The starting design was an antibody Fv directed against a VOC family protein from Mycobacteriaceae, with loops from both its heavy chain (HC) and light chain (LC) resting on the target.

Target sequence: MSVLRVLHLPEFYFGDDAVVAAFDDAGLGVLVAALEQAHVHGASQIEHPGHAHHFLVQASAADLELRADRVRWRLDRATITEMIDKLAALKHGTSGHHYVDIDTPAKTLVLSLNEYLDTSWINTPTVNL

Starting design: VH: QVQLQQSGAELVRPGASVTLSCKASGYNSTIKTMHWVKQTPVHGLEWIGTIDLAYGLSAYNQKFKGKAILTAGKSSSTAYMELRSLTSEDSAVYYCTGFKKYTQYWGQGTLVTVSA VL: DVVMTQTPLSLPVSLGDQASISCRSSQSVLRSNGENGLHWYLQKPGQSPNLLIYKGSNRSSGVPDRFSGSGSGTDFTLKISRVEAEDLGVYFCSQQNLSPQTFGGGTKLEIK

Predicted starting complex, target first:
């Protein structure tokens, strides 16, 4: 199953929050496909258990709306192109991230490959729990 | 004001592991995202990684992936960094740092010395 | 990685002099919202780094107004209008616009 999670990280940098879109390799592919479909058709969606993603093209500055059961991605076409390019660049590595400017709910969207994922996926050892 | 208190200096053998800690304390001391930085004379300051303390989720500089492992304590006031398979190149001062609004707080640094 | 190049490496000054430190990034750190992901730190002898200027030109809380930051994109300058003895140390620039975050090599400010 592909992983695509959207997290709100408070006070990430200089008091500014960040929105992190965290994905594995399969999730990266699903996200790119959804962005390409939205670019061509004006909208697209990803069905995930418990959290749907809806993509909508808009003329105004890009933003995300995080709801309990869905994430709405409202993106201008320039931002979609930027995101596709940055996601393609991430595919060449094993992990990493790029920043994308958005309007709300934070100024920064982090596109993050194999980072900020559930500990069961990262196998992170814990010395003091 | 927030204070970041780091664990004491470490003298360790090559091949061993060590765990450093960083605890936020003081009035209104909640730090939600913690960053770790390495300082050496040769490479200067290098970002190691970032951890969200509420969920224990982390991101790393690729250079340090597998070398450093970041974790969060149960109270979300303490961050830990394990350095694995130590070599002389891991000898450095290590800092934790985080933000409260537009103020950046740094720990005092932990000197790690790897010596045979 | 984005390379941050500082000049000069060492800057001897007399008390009361103006000081100017340059930082150049190998890639633009200007964001589409007009903010620069460029920051300045001072590390005094035996201490941790301390934030002086964030996002190109904003002074951190408690930083005297004799410190100012300017520039955009790839070229940035930190100025100290009147150097005081407490300003001794190593000044670093840093970028956080591109991963990984990177730092300049430092500029040592020396009183003399």
């Amino acid at each position: 199953m592909s992983v695509l999670r959207v997290l709100h990280l408070p006070e990430f940098y200089f008091g500014d929050d960040a929105v992190v879109a965290a994905f594995d390799d399969a999730g990266l592919g699903v996200l790119v496909a959804a962005l390409e479909q939205a670019h061509v058709h004006g909208a697209s969606q990803i069905e995930h258990p418990g959290h749907a993603h809806h993509f909508l093209v808009q003329a105004s500055a890009a933003d995300l709306e995080l709801r309990a059961d869905r994430v709405r991605w409202r993106l201008d076409r320039a931002t979609i192109t930027e995101m596709i390019d940055k996601l393609a660049a991430l595919k060449h590595g094993t992990s990493g991230h790029h920043y994308v400017d958005i309007d709300t709910p934070a100024k920064t969207l982090v596109l993050s490959l194999n980072e900020y994922l559930d500990t069961s996926w990262i196998n992170t050892p814990t010395v003091n729990l | 004001q927030v204070q970041l208190q780091q664990s004491g200096a470490e003298l360790v053998r090559p091949g061993a592991s060590v765990t450093l800690s960083c605890k936020a304390s003081g009035y209104n001391s909640t730090i939600k995202t913690m960053h770790w930085v390495k300082q050496t004379p040769v490479h200067g300051l290098e970002w190691i990684g970032t951890i969200d303390l509420a969920y224990g989720l982390s991101a790393y500089n690729q250079k340090f992936k597998g070398k450093a492992i970041l974790t969060a304590g149960k109270s979300s006031s303490t961050a830990y960094m394990e350095l694995r398979s130590l070599t002389s190149e891991d000898s450095a001062v290590y800092y934790c740092t985080g933000f409260k609004k537009y103020t950046q707080y740094w720990g005092q640094g932990t000197l790690v010395t790897v010596s045979a | 990685d984005v390379v941050m190049t500082q000049t000069p490496l060492s800057l001897p000054v007399s008390l009361g002099d103006q000081a100017s430190i340059s930082c150049r990034s190998s890639q633009s750190v200007l964001r589409s919202n007009g903010e620069n992901g460029l920051h300045w730190y001072l590390q005094k002898p035996g201490q941790s780094p301390n934030l002086l200027i964030y996002k190109g030109s904003n002074r951190s809380s408690g930083v005297p107004d004799r410190f100012s930051g300017s520039g955009s994109g790839t070229d940035f300058t930190l100025k100290i209008s009147r150097v005081e003895a407490e300003d001794l140390g190593v000044y670093f620039c840093s970028q956080q616009n591109l991963s990984p975050q990177t730092f300049g090599g430092g500029t040592k400010l020396e009183i003399k």

Residues are numbered sequentially along each chain, not by an antibody scheme, and those without an HC or LC label belong to the target. Both chains closed around the target loop from Pro10 to Asp16, with its aromatic run of Phe12, Tyr13 and Phe14. On one flank, CDR-H2 paired backbone to backbone with Tyr116. On the other, CDR-L1 held Asp101 and CDR-L3 met His97. All structures and outcomes here come from a structure prediction model, and real binding may differ.

The first mutant, HC Phe99Trp + HC Gln104Ser, scored above the starting design. In CDR-H3, the phenylalanine had lain against Tyr13 and Phe14, whereas the larger indole settled on Phe14 alone. The serine gave up only a glancing contact. The Fv shifted, losing hydrogen bonds to the Pro10 and Phe12 backbone but bringing HC Tyr55 onto Leu9 and HC Ser58 to Asp118. The gain may reflect this new seating as much as either side chain. Both swaps entered the baseline, the best design so far.

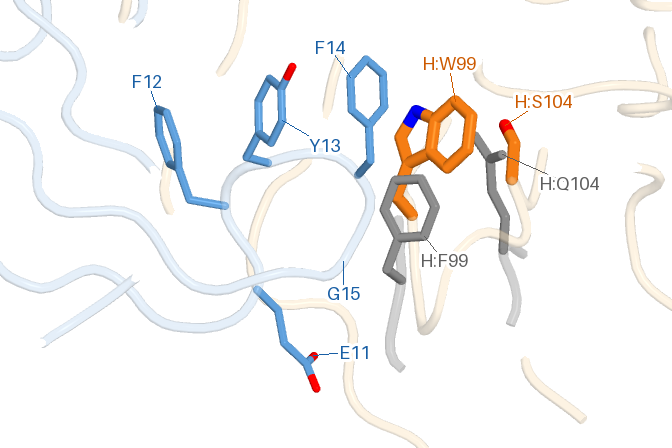
HC Phe99Trp + HC Gln104Ser beside target residues Glu11 to Gly15, with old side chains gray, new ones orange and the target's residues blue. These views use one predicted model apiece and draw its polar contacts as dashes; the text follows the consensus of the predictions, so the two can differ.

HC Asp52Gly + HC Gly56Trp + LC Ser32Thr + LC Leu98Phe was strongly disfavored by the calculation. HC Asp52 had rested on Leu9 and LC Ser32 had hydrogen-bonded to Asp101, while the other two positions only grazed the target. No reliable pose emerged, so the damage could not be traced to a particular contact.

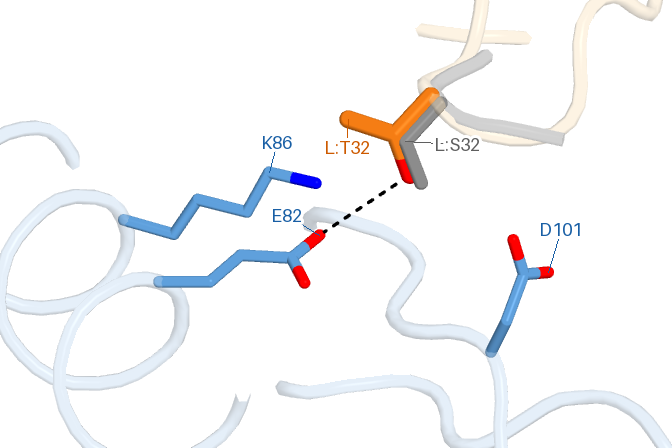
LC Ser32Thr near target Glu82, Lys86 and Asp101.

With HC Ser58Arg alone, the modelled interface deteriorated. This CDR-H2 serine had bonded to Asp118 through both its hydroxyl and its backbone. Arginine kept the backbone pairing with Tyr116 and reached Trp121, but both bonds to Asp118 disappeared, and HC Asp52 left Leu9. A short polar side chain seemed to fit here better than a long one.

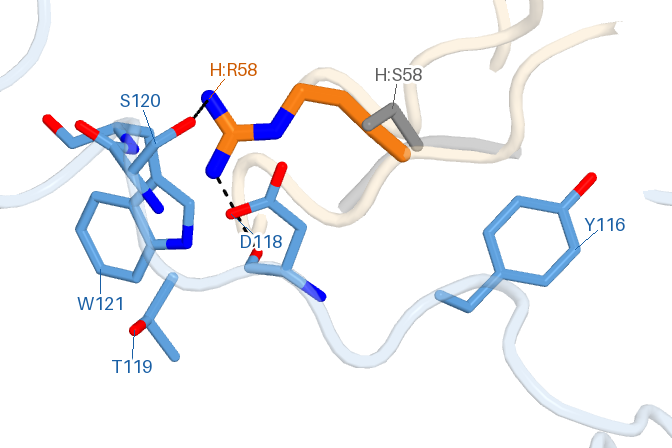
HC Ser58Arg with target Tyr116, Asp118 and Trp121.

The pair HC Thr33Leu + LC Gln96Glu scored far below the baseline. The leucine in CDR-H1 stayed on Phe12 but had no hydroxyl to bond to the Glu11 backbone. The glutamate in CDR-L3 stayed on Phe14 and added a bond from its backbone to Tyr99. Farther off, CDR-H2 lost contacts with Leu9 and Asp118, which may have mattered more than the local changes.

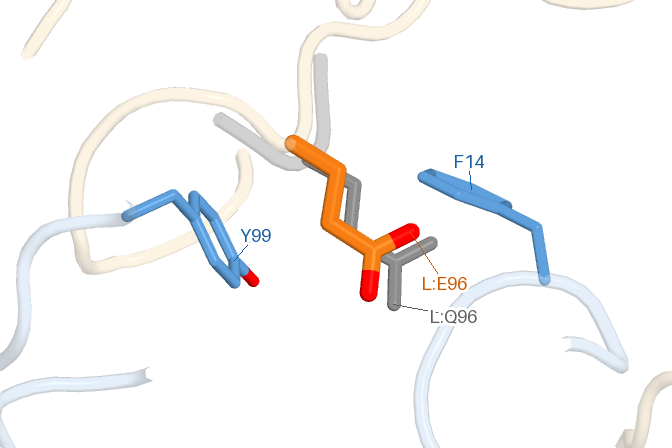
LC Gln96Glu beside target Phe14 and Tyr99.

HC Thr30Pro + HC Ser58Arg was predicted to bind more weakly. The proline removed only a faint CDR-H1 contact with Glu11. This time the arginine formed a salt bridge with Asp118 in place of the serine's hydrogen bonds, and HC Asp52 again left Leu9. Even a complementary charge apparently did not make up for the serine.

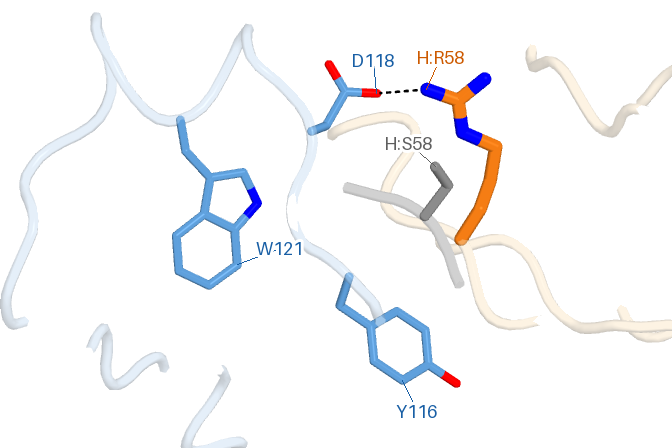
HC Ser58Arg among target Tyr116, Asp118 and Trp121.

HC Lys32Phe + HC Gly56His + HC Tyr102Arg + LC Asn33Leu was predicted to stabilize the complex, and all four swaps were carried forward. The phenylalanine took over the lysine's place on Pro10 and Glu11, plausibly a good match because aromatic faces stack well on proline. The histidine made no lasting contact, the arginine surrendered most of the tyrosine's hold on Phe14 and Asp16, and the leucine lost a side-chain bond to Asp101. Elsewhere, HC Thr50 met Tyr116 and LC Glu35 bonded to Tyr13. No single swap could be credited.

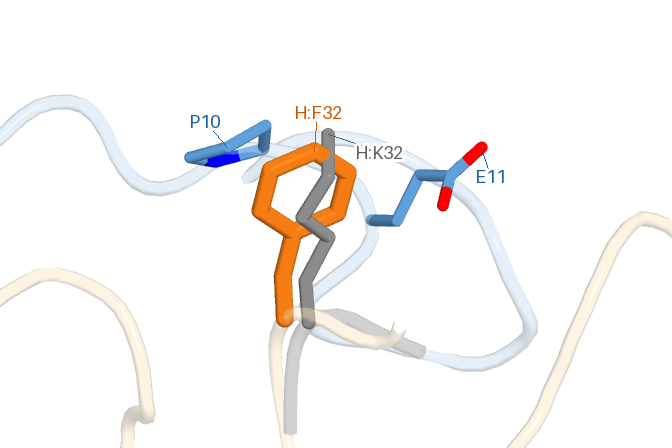
HC Lys32Phe against target Pro10 and Glu11.

The modelled interface deteriorated sharply with HC Thr33Met + HC Ser58Ile + HC Ala59His + LC His39Asp. The methionine stayed on Phe12, and the new histidine bonded to His97 and Glu115. However, the Fv moved, CDR-H2 lost its backbone pairing with Tyr116, and the aspartate abandoned the contact LC His39 had made with Phe14. The new polar bonds seemed a poor exchange for those anchors.

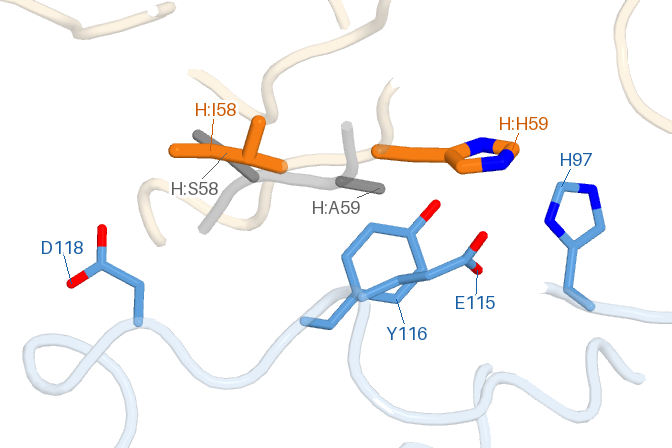
HC Ser58Ile + HC Ala59His with target His97, Glu115, Tyr116 and Asp118.

HC Ala59Asp + LC Leu33Pro + LC Tyr54Pro + LC Ser99Pro scored far below the baseline and could not be placed on the target with confidence. The alanine had sat against Glu115 and Tyr116, where an aspartate risked charge repulsion. The prolines replaced residues touching Asp101, Phe14 and His97, respectively, and may have distorted the backbone. Both explanations remained conjecture.

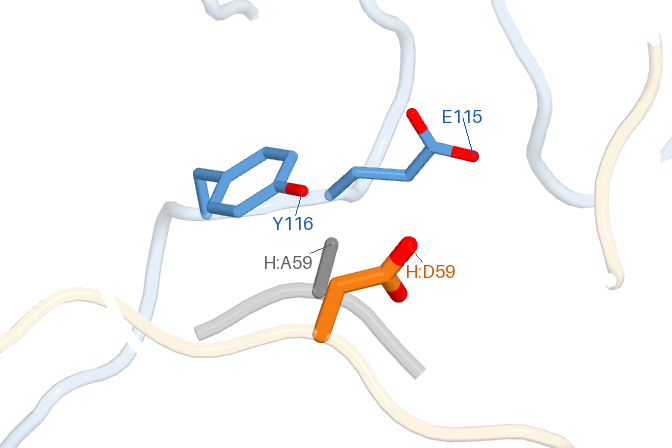
HC Ala59Asp next to target Glu115 and Tyr116.

HC Thr50Phe + LC Ser32His + LC Leu33Ile + LC Asn97Ile scored about level with the baseline and was not kept. In a shifted pose, HC Phe50 lay on Leu9 and Phe12 instead of Tyr116. LC His32 held Asp101, LC Ile33 moved to Lys107, and LC Ile97 remained peripheral. Gains at Phe12 and His97 appeared to offset the CDR-H2 contacts lost at Glu115 and Tyr116.

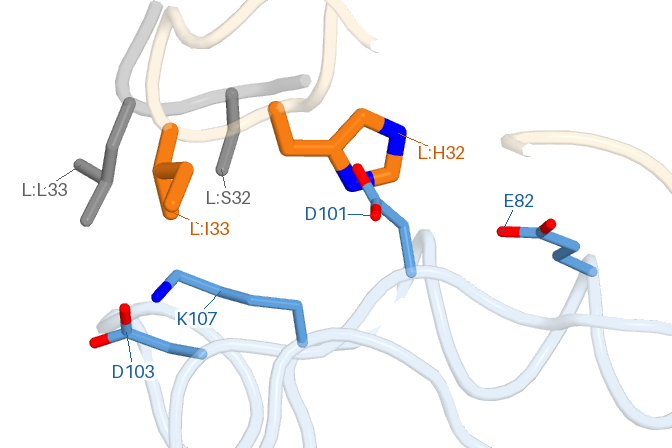
LC Ser32His + LC Leu33Ile near target Asp101 and Lys107, with the old binder laid onto the new pose.

HC His56Gly + LC Gln96Glu was predicted to destabilize the complex greatly. The glycine restored the starting residue at a position with little contact. The glutamine had touched Tyr13, and the glutamate reached Phe14 and Tyr99 as well, while LC Glu35 lost its bond to Tyr13. Placing a charge among aromatic rings can be costly, but the contacts did not clearly explain so large a drop.

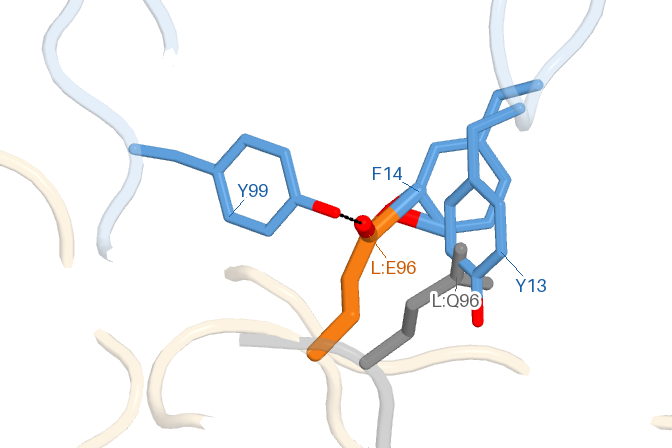
LC Gln96Glu among target Tyr13, Phe14 and Tyr99.

The calculation heavily disfavored HC Thr33Ala + LC Arg31Gly + LC Ser32Tyr + LC Leu98Tyr. LC Arg31 had formed a salt bridge with Asp101, bonded to Thr108 and lain against Tyr99, and glycine did none of this. LC Tyr32 traded the serine's bond to Asp101 for contact with Lys86 as the pose shifted. The alanine still touched Phe12, and LC Tyr98 found no partner. Losing the CDR-L1 grip on Asp101 was the likeliest cause.

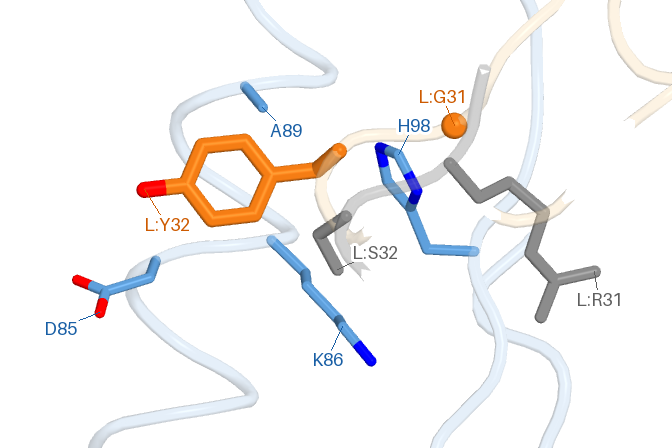
LC Arg31Gly + LC Ser32Tyr near target Asp85, Lys86, Ala89 and His98, with the old binder laid onto the new pose.

LC Ser32Tyr + LC Glu35Lys was predicted to bind much more weakly. The tyrosine again gave up the bond to Asp101, now lying on Glu82, and the backbone of LC Leu33 also let go of Asp101. The lysine lost the glutamate's bond to Tyr13 and merely brushed Asp101. This region seemed to need well-placed hydrogen bonds more than added positive charge.

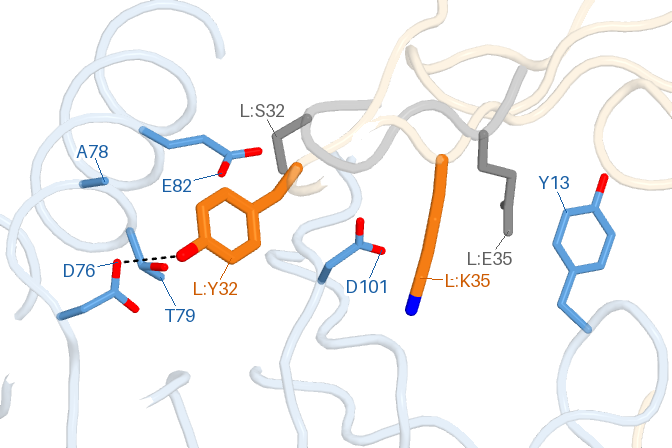
LC Ser32Tyr + LC Glu35Lys with target Tyr13, Glu82 and Asp101.

The single swap HC Ser58Pro scored far below the baseline. The backbone pairing with Tyr116 survived, and the visible loss was the bond from LC Glu35 to Tyr13. That hardly explained the size of the effect, although proline, lacking both a hydroxyl and an amide hydrogen, may have suited CDR-H2 poorly.

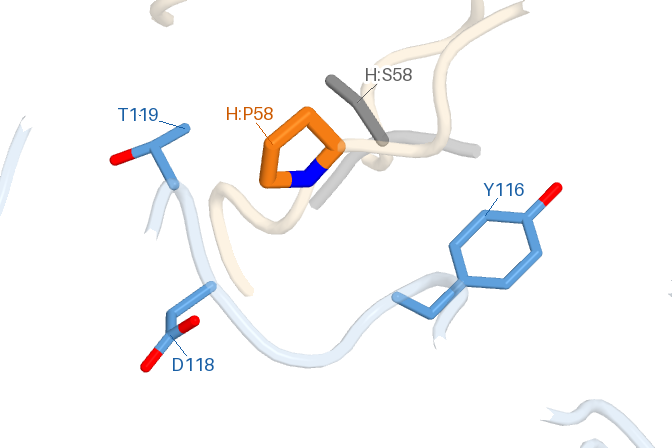
HC Ser58Pro beside target Tyr116, Asp118 and Thr119.

HC Thr33Tyr + HC Ser58Met + HC Trp99Pro + LC His39Lys was strongly disfavored, and the calculation gave no dependable pose. The first two positions had contacted Phe12 and Tyr116, and the last two had both lain against Phe14. Replacing two ring partners of Phe14 with a proline and a charged chain may have dismantled its pocket.

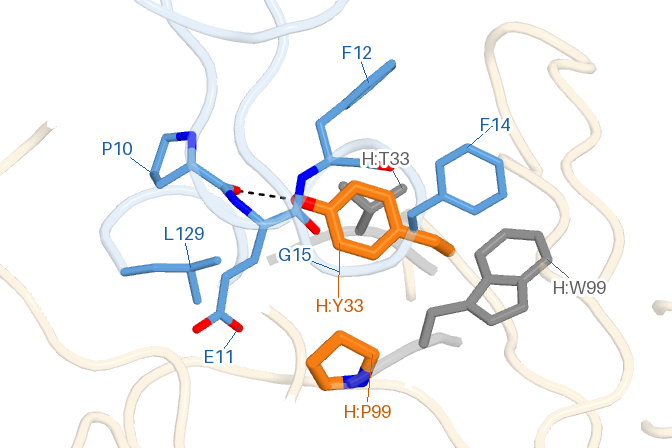
HC Thr33Tyr + HC Trp99Pro near target Pro10, Phe12 and Phe14.

With HC Thr33Leu + LC Leu33Asn + LC Gly37Leu + LC Gln96Glu, the modelled interface improved, and this mutant became the baseline. Where LC Gly37 had offered no contact, leucine reached from CDR-L1 to Tyr13, Phe14 and Tyr99. HC Leu33 stayed on Phe12, LC Asn33 held Asp101 only loosely, and LC Glu96 moved from Tyr13 to Phe14, its backbone bonding to Tyr99. HC Thr33Leu + LC Gln96Glu had fared badly on an earlier baseline, so their effect depended on context. Nonpolar filling among the aromatic rings was a plausible difference, though LC Gly37Leu was never tested alone.

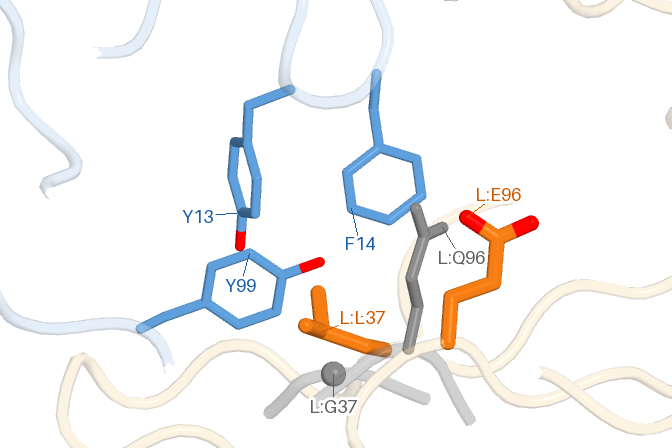
LC Gly37Leu + LC Gln96Glu with target Tyr13, Phe14 and Tyr99.

HC Asp52Tyr was predicted to bind more tightly and was retained. The aspartate in CDR-H2 had touched only Leu9, a nonpolar partner with little to offer a carboxylate. Tyrosine spread across Leu9, Pro10 and Phe12 and hydrogen-bonded to the Pro10 backbone. Elsewhere, HC Ser58 bonded to Asp118 and HC Lys101 paired with Asp16, while LC Glu96 lost its bond to Tyr99. The gain belonged to this one swap, probably because ring and hydroxyl together suited a nonpolar patch edged by exposed backbone.

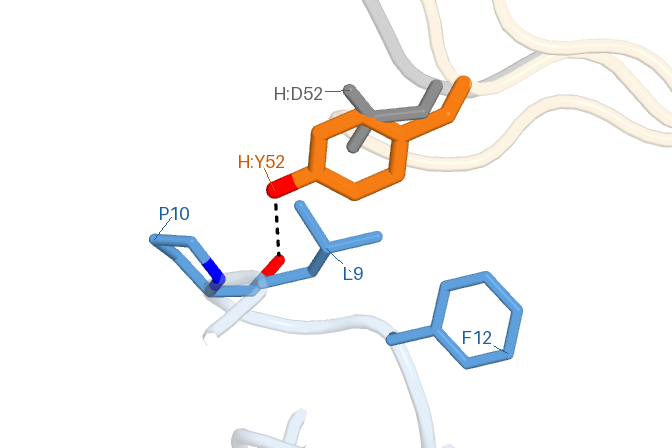
HC Asp52Tyr against target Leu9, Pro10 and Phe12.

HC Ser58Leu + HC Lys100Glu + HC Lys101Val + LC Leu37Tyr scored far below the baseline. HC Leu58 kept the Tyr116 pairing but lost the bonds to Asp118. Replacing the CDR-H3 lysines removed salt bridges to Glu11 and Asp16, and LC Tyr37 touched Tyr13 but no longer Phe14 or Tyr99. Any of these losses could have contributed.

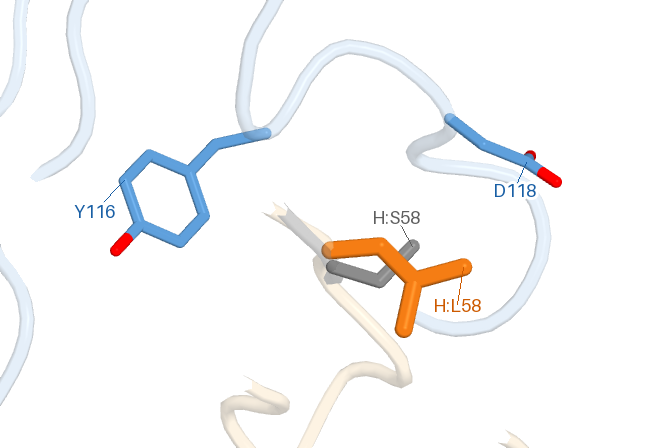
HC Ser58Leu beside target Tyr116 and Asp118.

The best design overall was therefore the baseline completed by HC Asp52Tyr, which scored far above the start and had a confidently predicted interface. It carried HC Lys32Phe + Thr33Leu + Asp52Tyr + Gly56His + Phe99Trp + Tyr102Arg + Gln104Ser and LC Gly37Leu + Gln96Glu, with LC position 33 back at its original asparagine.

Final design: VH: QVQLQQSGAELVRPGASVTLSCKASGYNSTIFLMHWVKQTPVHGLEWIGTIYLAYHLSAYNQKFKGKAILTAGKSSSTAYMELRSLTSEDSAVYYCTGWKKRTSYWGQGTLVTVSA VL: DVVMTQTPLSLPVSLGDQASISCRSSQSVLRSNGENLLHWYLQKPGQSPNLLIYKGSNRSSGVPDRFSGSGSGTDFTLKISRVEAEDLGVYFCSQENLSPQTFGGGTKLEIK

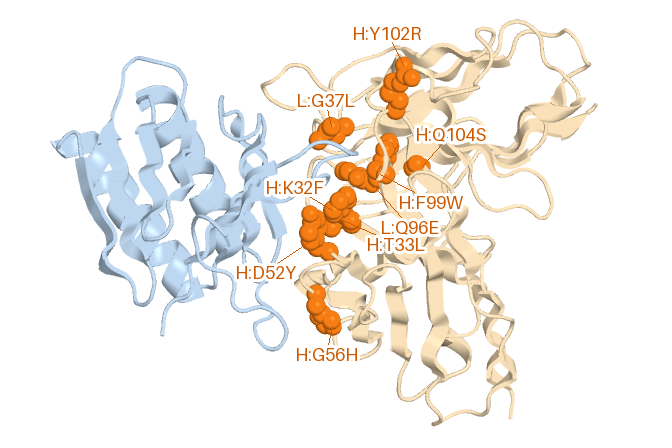
The final complex, with the target pale blue, the binder pale orange and side chains that differ from the start as orange spheres.

Taken together, the predictions favored a binder that covered the target from Leu9 to Phe14 with aromatic and aliphatic side chains. The clearest evidence was for tyrosine at HC 52, accompanied by HC Phe32 on Pro10 and HC Leu33 on Phe12. Around Phe14, the favored arrangement had rings at HC 99 and LC 39 and a leucine at LC 37 that also reached Tyr13 and Tyr99, although these were judged only in combinations.

Around that core, the calculation preferred specific polar partners: lysines at HC 100 and 101 for Glu11 and Asp16, LC Arg31 and LC Ser32 for Asp101, LC Glu35 for Tyr13 and LC Ser99 for His97. Small residues at HC 58 and 59 suited the stretch from Glu115 to Asp118, and every mutant that replaced HC Ser58 scored below its baseline. Also disfavored were combinations that put tyrosine at LC 32, a charged residue at LC 39 or prolines at contact positions. Glutamate at LC 96 was accepted only in the set that brought in LC Leu37, and new contacts seldom paid when they displaced the hydrogen bonds to Tyr116, Asp118 or Asp101.